Biochemist: What surface of the target does this minibinder cover?

Structural biologist: The target is a DUF1643 domain-containing protein from Psychrobacter. The binder lays two helices against a helical face and runs a strand alongside the target's N-terminal strand. All structures and binding effects here are computed, not measured, and may be mistaken.

Biochemist: The target sequence is MLKQATISTCDQYRYDLIRKWNPDGKNLVSLIGLNPSTADANKDDPTLVRCMNFSKALGFDGLILVNLFAYRSTSPKAMKEFINPIGEKNNAYIIDAIARTNKTILCWGNHGSHESRDIDVLKLIRQYREEYFCFGKTKNNQPKHPLYLSKETSLESFLIL

The starting binder, our first template, is MKKPKRLTPEEIRRLFNAAVAKQGKPTPESYRRFAAVARRLAALGLPPEDIGIIAIVIVSDTVEVTTDDEEDDQ

A model of the two together, with the target as the first chain:
Amino acid sequence: MLKQATISTCDQYRYDLIRKWNPDGKNLVSLIGLNPSTADANKDDPTLVRCMNFSKALGFDGLILVNLFAYRSTSPKAMKEFINPIGEKNNAYIIDAIARTNKTILCWGNHGSHESRDIDVLKLIRQYREEYFCFGKTKNNQPKHPLYLSKETSLESFLIL
Amino acid sequence: MKKPKRLTPEEIRRLFNAAVAKQGKPTPESYRRFAAVARRLAALGLPPEDIGIIAIVIVSDTVEVTTDDEEDDQ
Repeated sequence: MLKQATISTCDQYRYDLIRKWNPDGKNLVSLIGLNPSTADANKDDPTLVRCMNFSKALGFDGLILVNLFAYRSTSPKAMKEFINPIGEKNNAYIIDAIARTNKTILCWGNHGSHESRDIDVLKLIRQYREEYFCFGKTKNNQPKHPLYLSKETSLESFLIL
Repeated sequence: MKKPKRLTPEEIRRLFNAAVAKQGKPTPESYRRFAAVARRLAALGLPPEDIGIIAIVIVSDTVEVTTDDEEDDQ
């Protein structure tokens, strides 16, 4: 399996993470999550494992994980307390992840509203593709985080108004 | 969004030269990476001015870490 990550030279930001379990496959999915853990290209965390399992079950050959905030942190609280959690290159990596993949799944959870980042990213990405997806919505209309999904979860359309 | 457009090698070179004029540090590796990104963004339908800006950001000042597992996952 191919494992890649793009990390800033200052080591504070992870702009993307890639897993390809079918090395010759071209059917890739992008996921836009909340923020990276401190794990690197060589280590999987529970969120990534679930994303890979759902993506495999949906018939994809690999995934590209990008986030609303590129700042590497162990918790949403630590991310929210950091002065520059987005990362200056993050929007470019989000757009390129969309360009490299056949579908994009939103899965950042309720913390995505921090500093209105969810709204800013939705405005950014709506111009590049007609359809976006999620694993369901929270009570606050945020796309659900992967850790809170059942095995029976299916994709739903996520309409950007 | 606009329909996908294929960029010619000449168009890619012009976009690269314009972007480098703003950034100032081209390398042979950065051109090849730039061209790959530019082709993807054009296929997504981005206008040329946005393609150059985004592509040069992606190829600048980052560390790509790559590993391959000895065995494929089943």

What does the binder mutant L46F/V59T do?

Structural biologist: Predicted binding is greatly reduced, with no reliable pose. Loop residue L46 rests on the target's I95 and Y128, while V59 has no steady contact. Phenylalanine may be too bulky there, though threonine could also disturb helix 3.

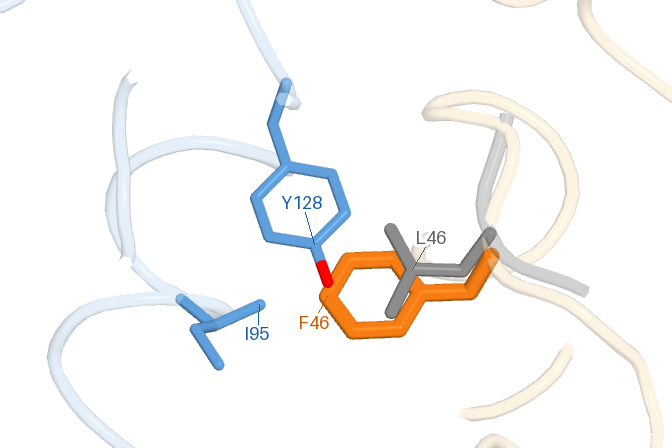
L46F beside the target's I95 and Y128, with the old side chain gray, the new one orange and target residues blue. These views use one predicted model apiece and draw its polar contacts as dashes; the text follows the consensus of the predictions, so the two can differ.

Biochemist: And K2L/I54V/V57A?

Structural biologist: Predicted affinity increases, and this becomes the template. K2 had no steady partner, but L2 packs against the target's Q127 and Y128 and forms a backbone hydrogen bond with Q127. In helix 3, V54 keeps target A92 but loses I95, and A57 trades packing for a backbone hydrogen bond to target K89. The leucine plausibly helps, but its effect isn't isolated.

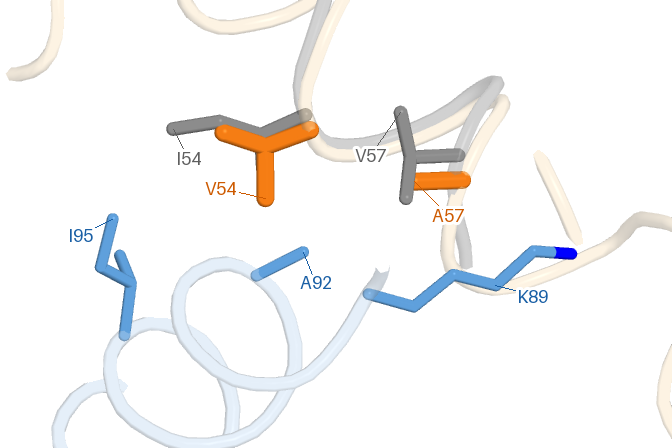
V57A and I54V with the target's K89, A92 and I95.

Biochemist: What about L44I/V54A/S60G?

Structural biologist: The modelled interaction gets much weaker. In helix 2, I44 still reaches the target's A99 and Y128 but misses I98. A54 only grazes target A92, and G60 loses the hydrogen bond to target K89. Together they probably loosen the fit.

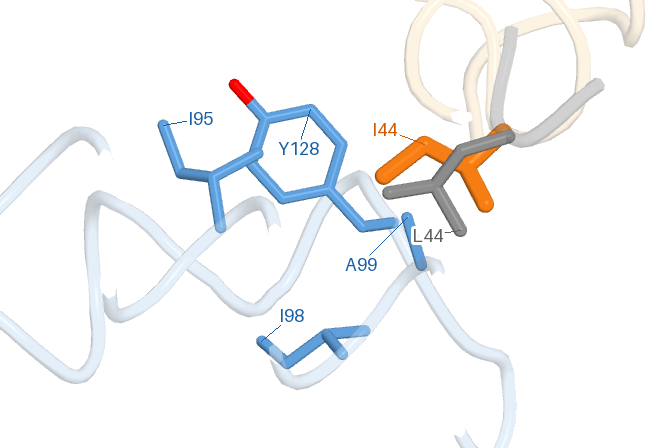
L44I with the target's I95, I98, A99 and Y128.

Biochemist: How does L44G/L46A/S60A fare?

Structural biologist: Predicted binding is far weaker, and the binder finds no dependable position. The two leucines cover the target's I95, I98, A99 and Y128, a hydrophobic patch that glycine and alanine are presumably too small to fill.

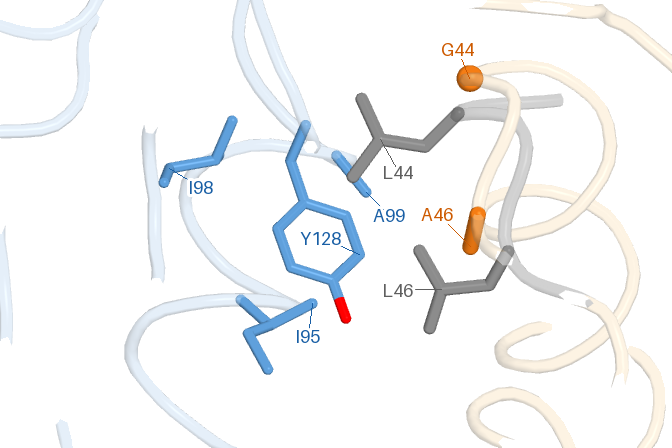
L44G and L46A with the target's I95, I98, A99 and Y128.

Biochemist: What happens with I58A/D61T/D69E?

Structural biologist: Predicted affinity decreases sharply, leaving the placement uncertain. I58 in helix 3 sits against the target's A92, Y93 and D96, and alanine would give up much of that packing. Changing D69, which forms a salt bridge with target K3, may also contribute.

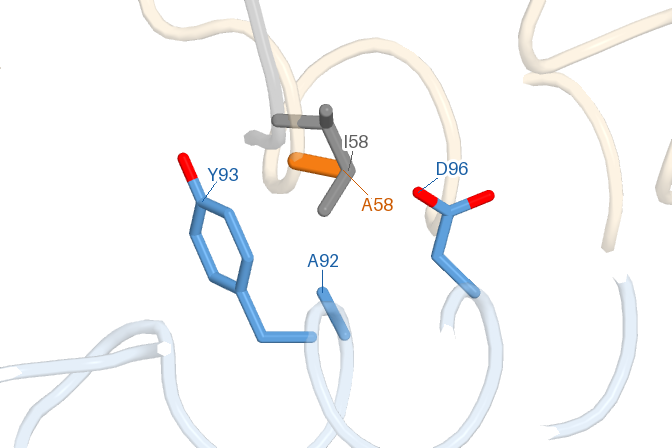
I58A with the target's A92, Y93 and D96.

Biochemist: And R40H/T67Y/D69N/D72E?

Structural biologist: Predicted binding is much reduced, without a trustworthy complex. R40 in helix 2 and D69 form salt bridges with the target's D96 and K3, respectively, which mostly neutral histidine and uncharged asparagine would likely lose. Tyrosine also replaces T67, a small strand residue hydrogen-bonded to target N42.

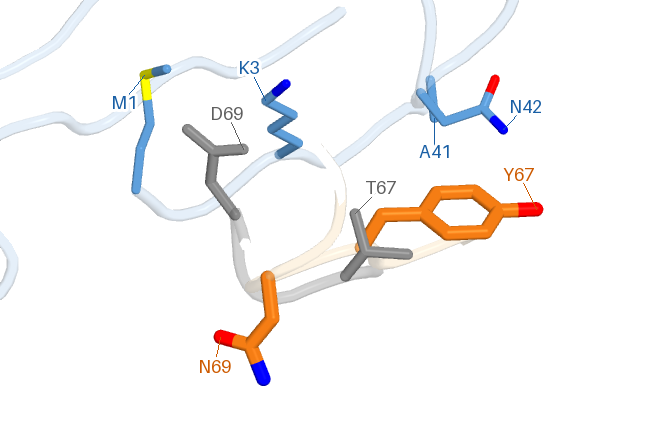
T67Y and D69N with the target's M1, K3, A41 and N42.

Biochemist: What does P26G/V37I/E64R/V65N give?

Structural biologist: The modelled interaction gets stronger, so all four carry forward. On the strand, R64 keeps the hydrogen bond to target Q4, though it nears the like-charged target R100. N65 keeps backbone pairing with target A5 but loses packing on A41. Position 26 stays off the interface and 37 at its fringe. These contacts don't explain the gain.

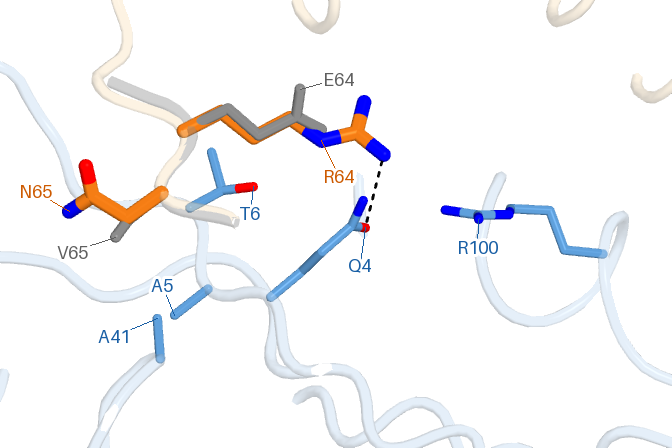
E64R and V65N with the target's Q4, A5, T6, A41 and R100.

Biochemist: How about L15I/E29R?

Structural biologist: Predicted binding is improved, making this the template. These residues, in helices 1 and 2, have no steady target contact before or after, so the effect is presumably indirect. Binder T62 leaves the target's T6 and Y15 and gains hydrogen bonds to its T9 and K89.

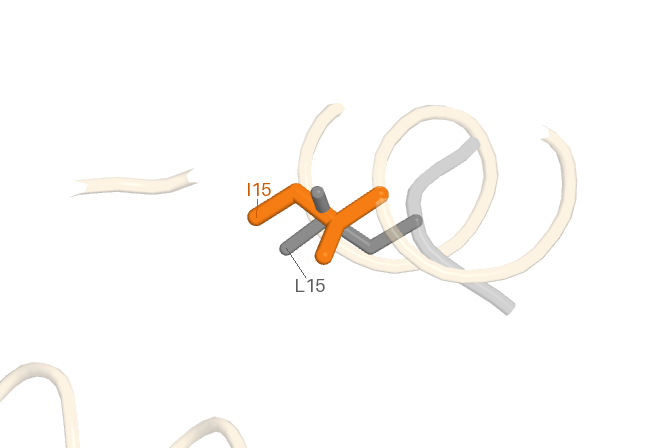
L15I, with no target residue close enough to be drawn.

Biochemist: And L44Q/L46G/V63A/E71Q?

Structural biologist: Predicted affinity decreases steeply, and no convincing pose emerges. Polar glutamine and glycine seem poor substitutes for leucines on the hydrophobic patch. Alanine also trims V63, which now packs against the target's T6, Y15 and K89.

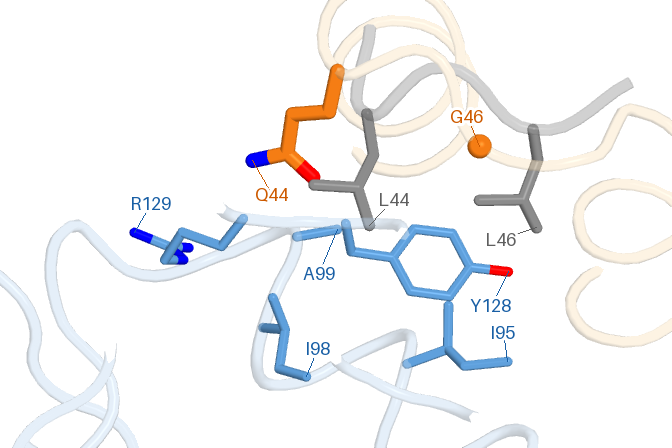
L44Q and L46G with the target's I95, I98, A99, Y128 and R129.

Biochemist: What comes of R40H/L41F?

Structural biologist: The modelled interaction gets far weaker, and the docking is unresolved. Histidine probably cannot replace R40's salt bridge to target D96. L41 only brushes the target's I95, D96 and A99, but a phenyl ring might crowd them.

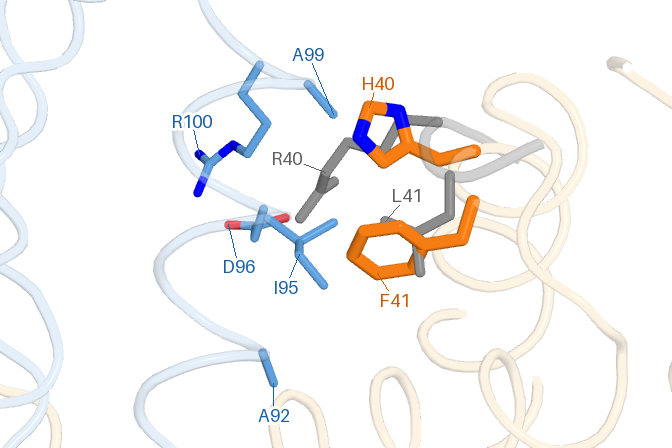
R40H and L41F with the target's A92, I95, D96, A99 and R100.

Biochemist: What about R40E/L46Y/I58E/T62Q?

Structural biologist: There is a large decrease in predicted affinity, with no settled arrangement. Glutamates at 40 and 58 would bring negative charge beside target D96, where a salt bridge and packing stood. L46's packing and T62's hydrogen bonds are also at risk.

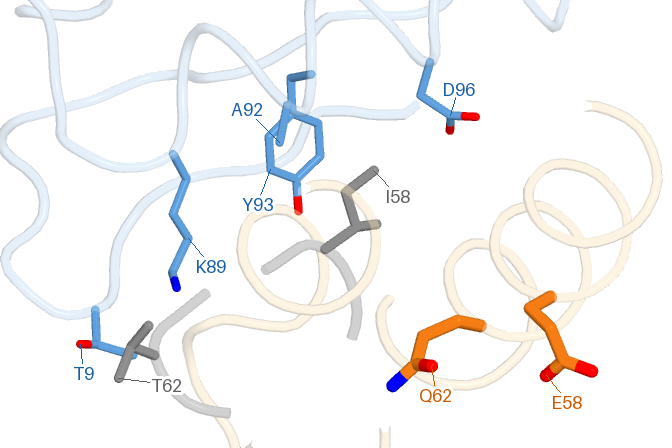
I58E and T62Q laid onto the template's pose, with the target's T9, K89, A92, Y93 and D96.

Biochemist: And R40E/I58E/N65V/D68E?

Structural biologist: Predicted binding is again much weaker and the pose unreliable. The same glutamates appear with L46 and T62 intact, which fits repulsion from target D96. However, N65, now hydrogen-bonded to target T6, and D68, paired with target K3, change too.

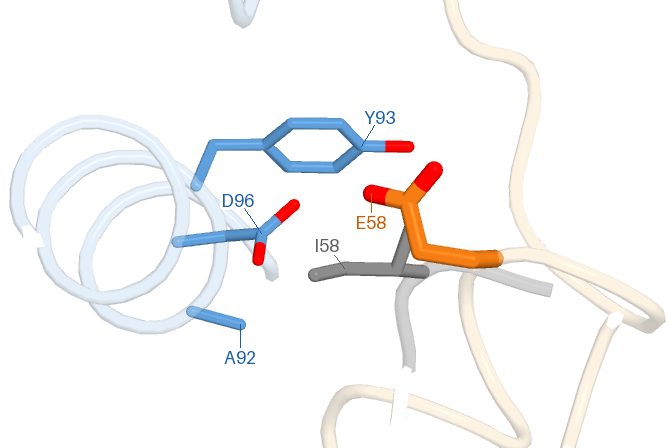
I58E laid onto the template's pose, with the target's A92, Y93 and D96.

Biochemist: How does R40N/L41V/R64W do?

Structural biologist: Predicted binding is strongly reduced. N40 touches target R100 but loses the D96 salt bridge. The template's R64 now pairs with the backbone of target I7 and forms a salt bridge with D11, whereas W64 merely packs on I7. V41's packing on target I95 apparently cannot compensate.

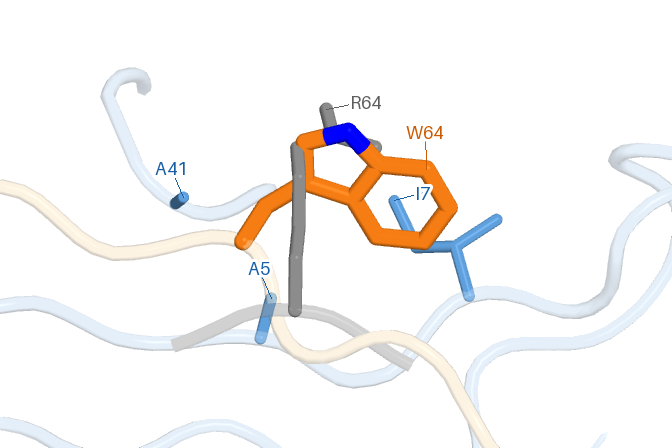
R64W with the target's A5, I7 and A41, the old binder laid onto the new pose.

Biochemist: And R14A/D61E?

Structural biologist: Predicted affinity decreases. Loop residue D61 hardly reached the target, while the longer E61 packs on its T6, Y15, K89 and Y93 and forms a salt bridge with K89. But binder T62 loses its hydrogen bonds to target T9 and K89, perhaps the greater cost. Position 14 stays off the interface, though it could affect the fold.

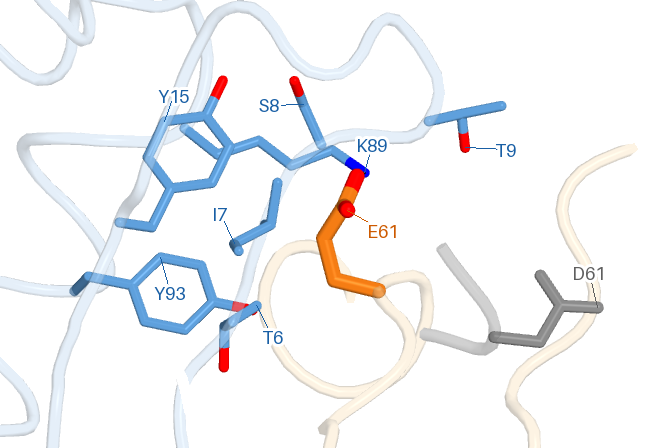
D61E with the target's T6, T9, Y15, K89 and Y93, the old binder laid onto the new pose.

Biochemist: What does M1V/L44F/I58P/D73Q do?

Structural biologist: The modelled interaction gets much weaker, and the binder shifts. V1 loses methionine's packing on target Q127 through E130, and F44 misses target I98. P58 retains only target Y93, and proline may distort helix 3.

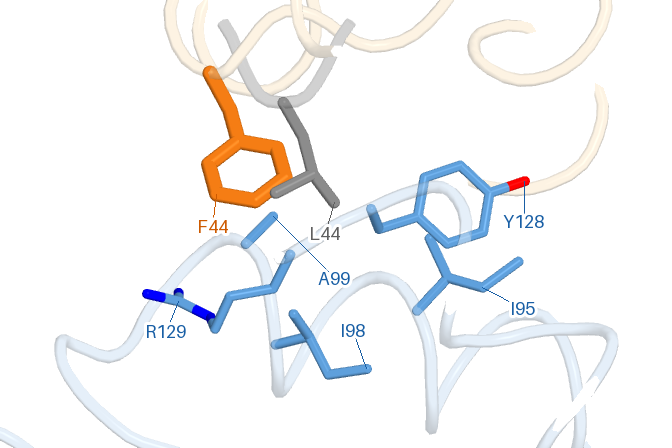
L44F with the target's I95, I98, A99, Y128 and R129.

Biochemist: And I58Y/V63S?

Structural biologist: Predicted binding is far weaker, with no credible placement. Tyrosine may be too large for I58's site on the target's A92, Y93 and D96, and serine would shed much of V63's packing on target T6, Y15 and K89.

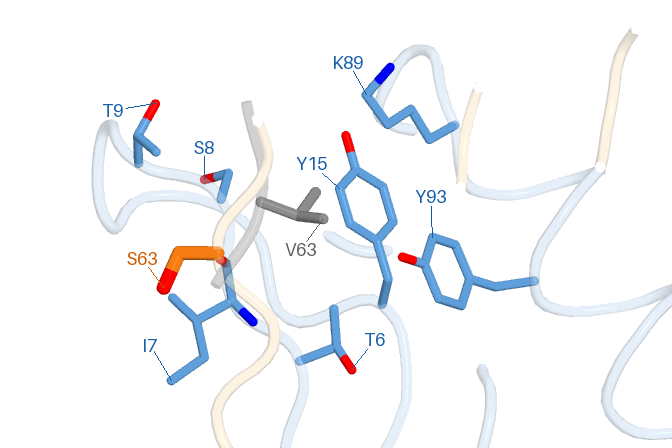
V63S laid onto the template's pose, with the target's T6, Y15 and K89.

Biochemist: Which design is best overall?

Structural biologist: The one carrying K2L/L15I/P26G/E29R/V37I/I54V/V57A/E64R/V65N. Its predicted binding is far stronger than the starting binder's, and its modelled interface is confident.

Its sequence is MLKPKRLTPEEIRRIFNAAVAKQGKGTPRSYRRFAAIARRLAALGLPPEDIGIVAIAIVSDTVRNTTDDEEDDQ

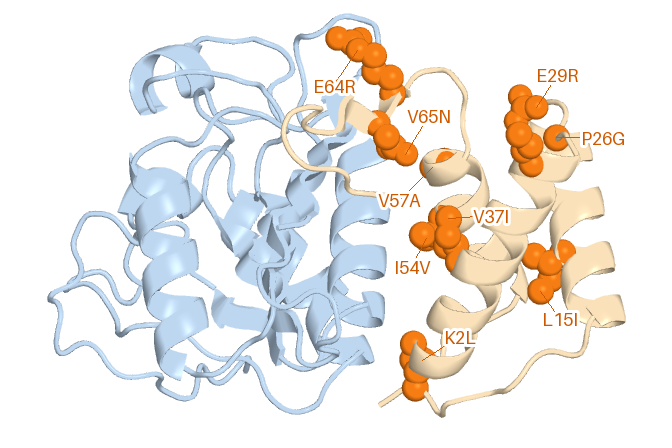
The final complex, target pale blue and binder pale orange, with side chains that differ from the start as orange spheres.

Biochemist: So what does this target want from a binder?

Structural biologist: The mutations came in groups, so each position's role is inferred. The predictions favor leucines at binder positions 44 and 46 over the target's I95, I98, A99 and Y128, with M1 and L2 packing around target Y128. They favor medium aliphatic side chains at 54 and 58 against target A92, and arginine at 40 facing target D96. Along the target's N-terminal strand, they favor continued backbone pairing, with threonine at 62 for hydrogen bonds, valine at 63 for packing and arginine at 64 near target D11.

They disfavor shrinking the hydrophobic anchors at 44, 46, 58 and 63, putting aromatic rings at 44, 46 or 58, placing acids near target D96, and adding contacts at the expense of binder T62's hydrogen bonds.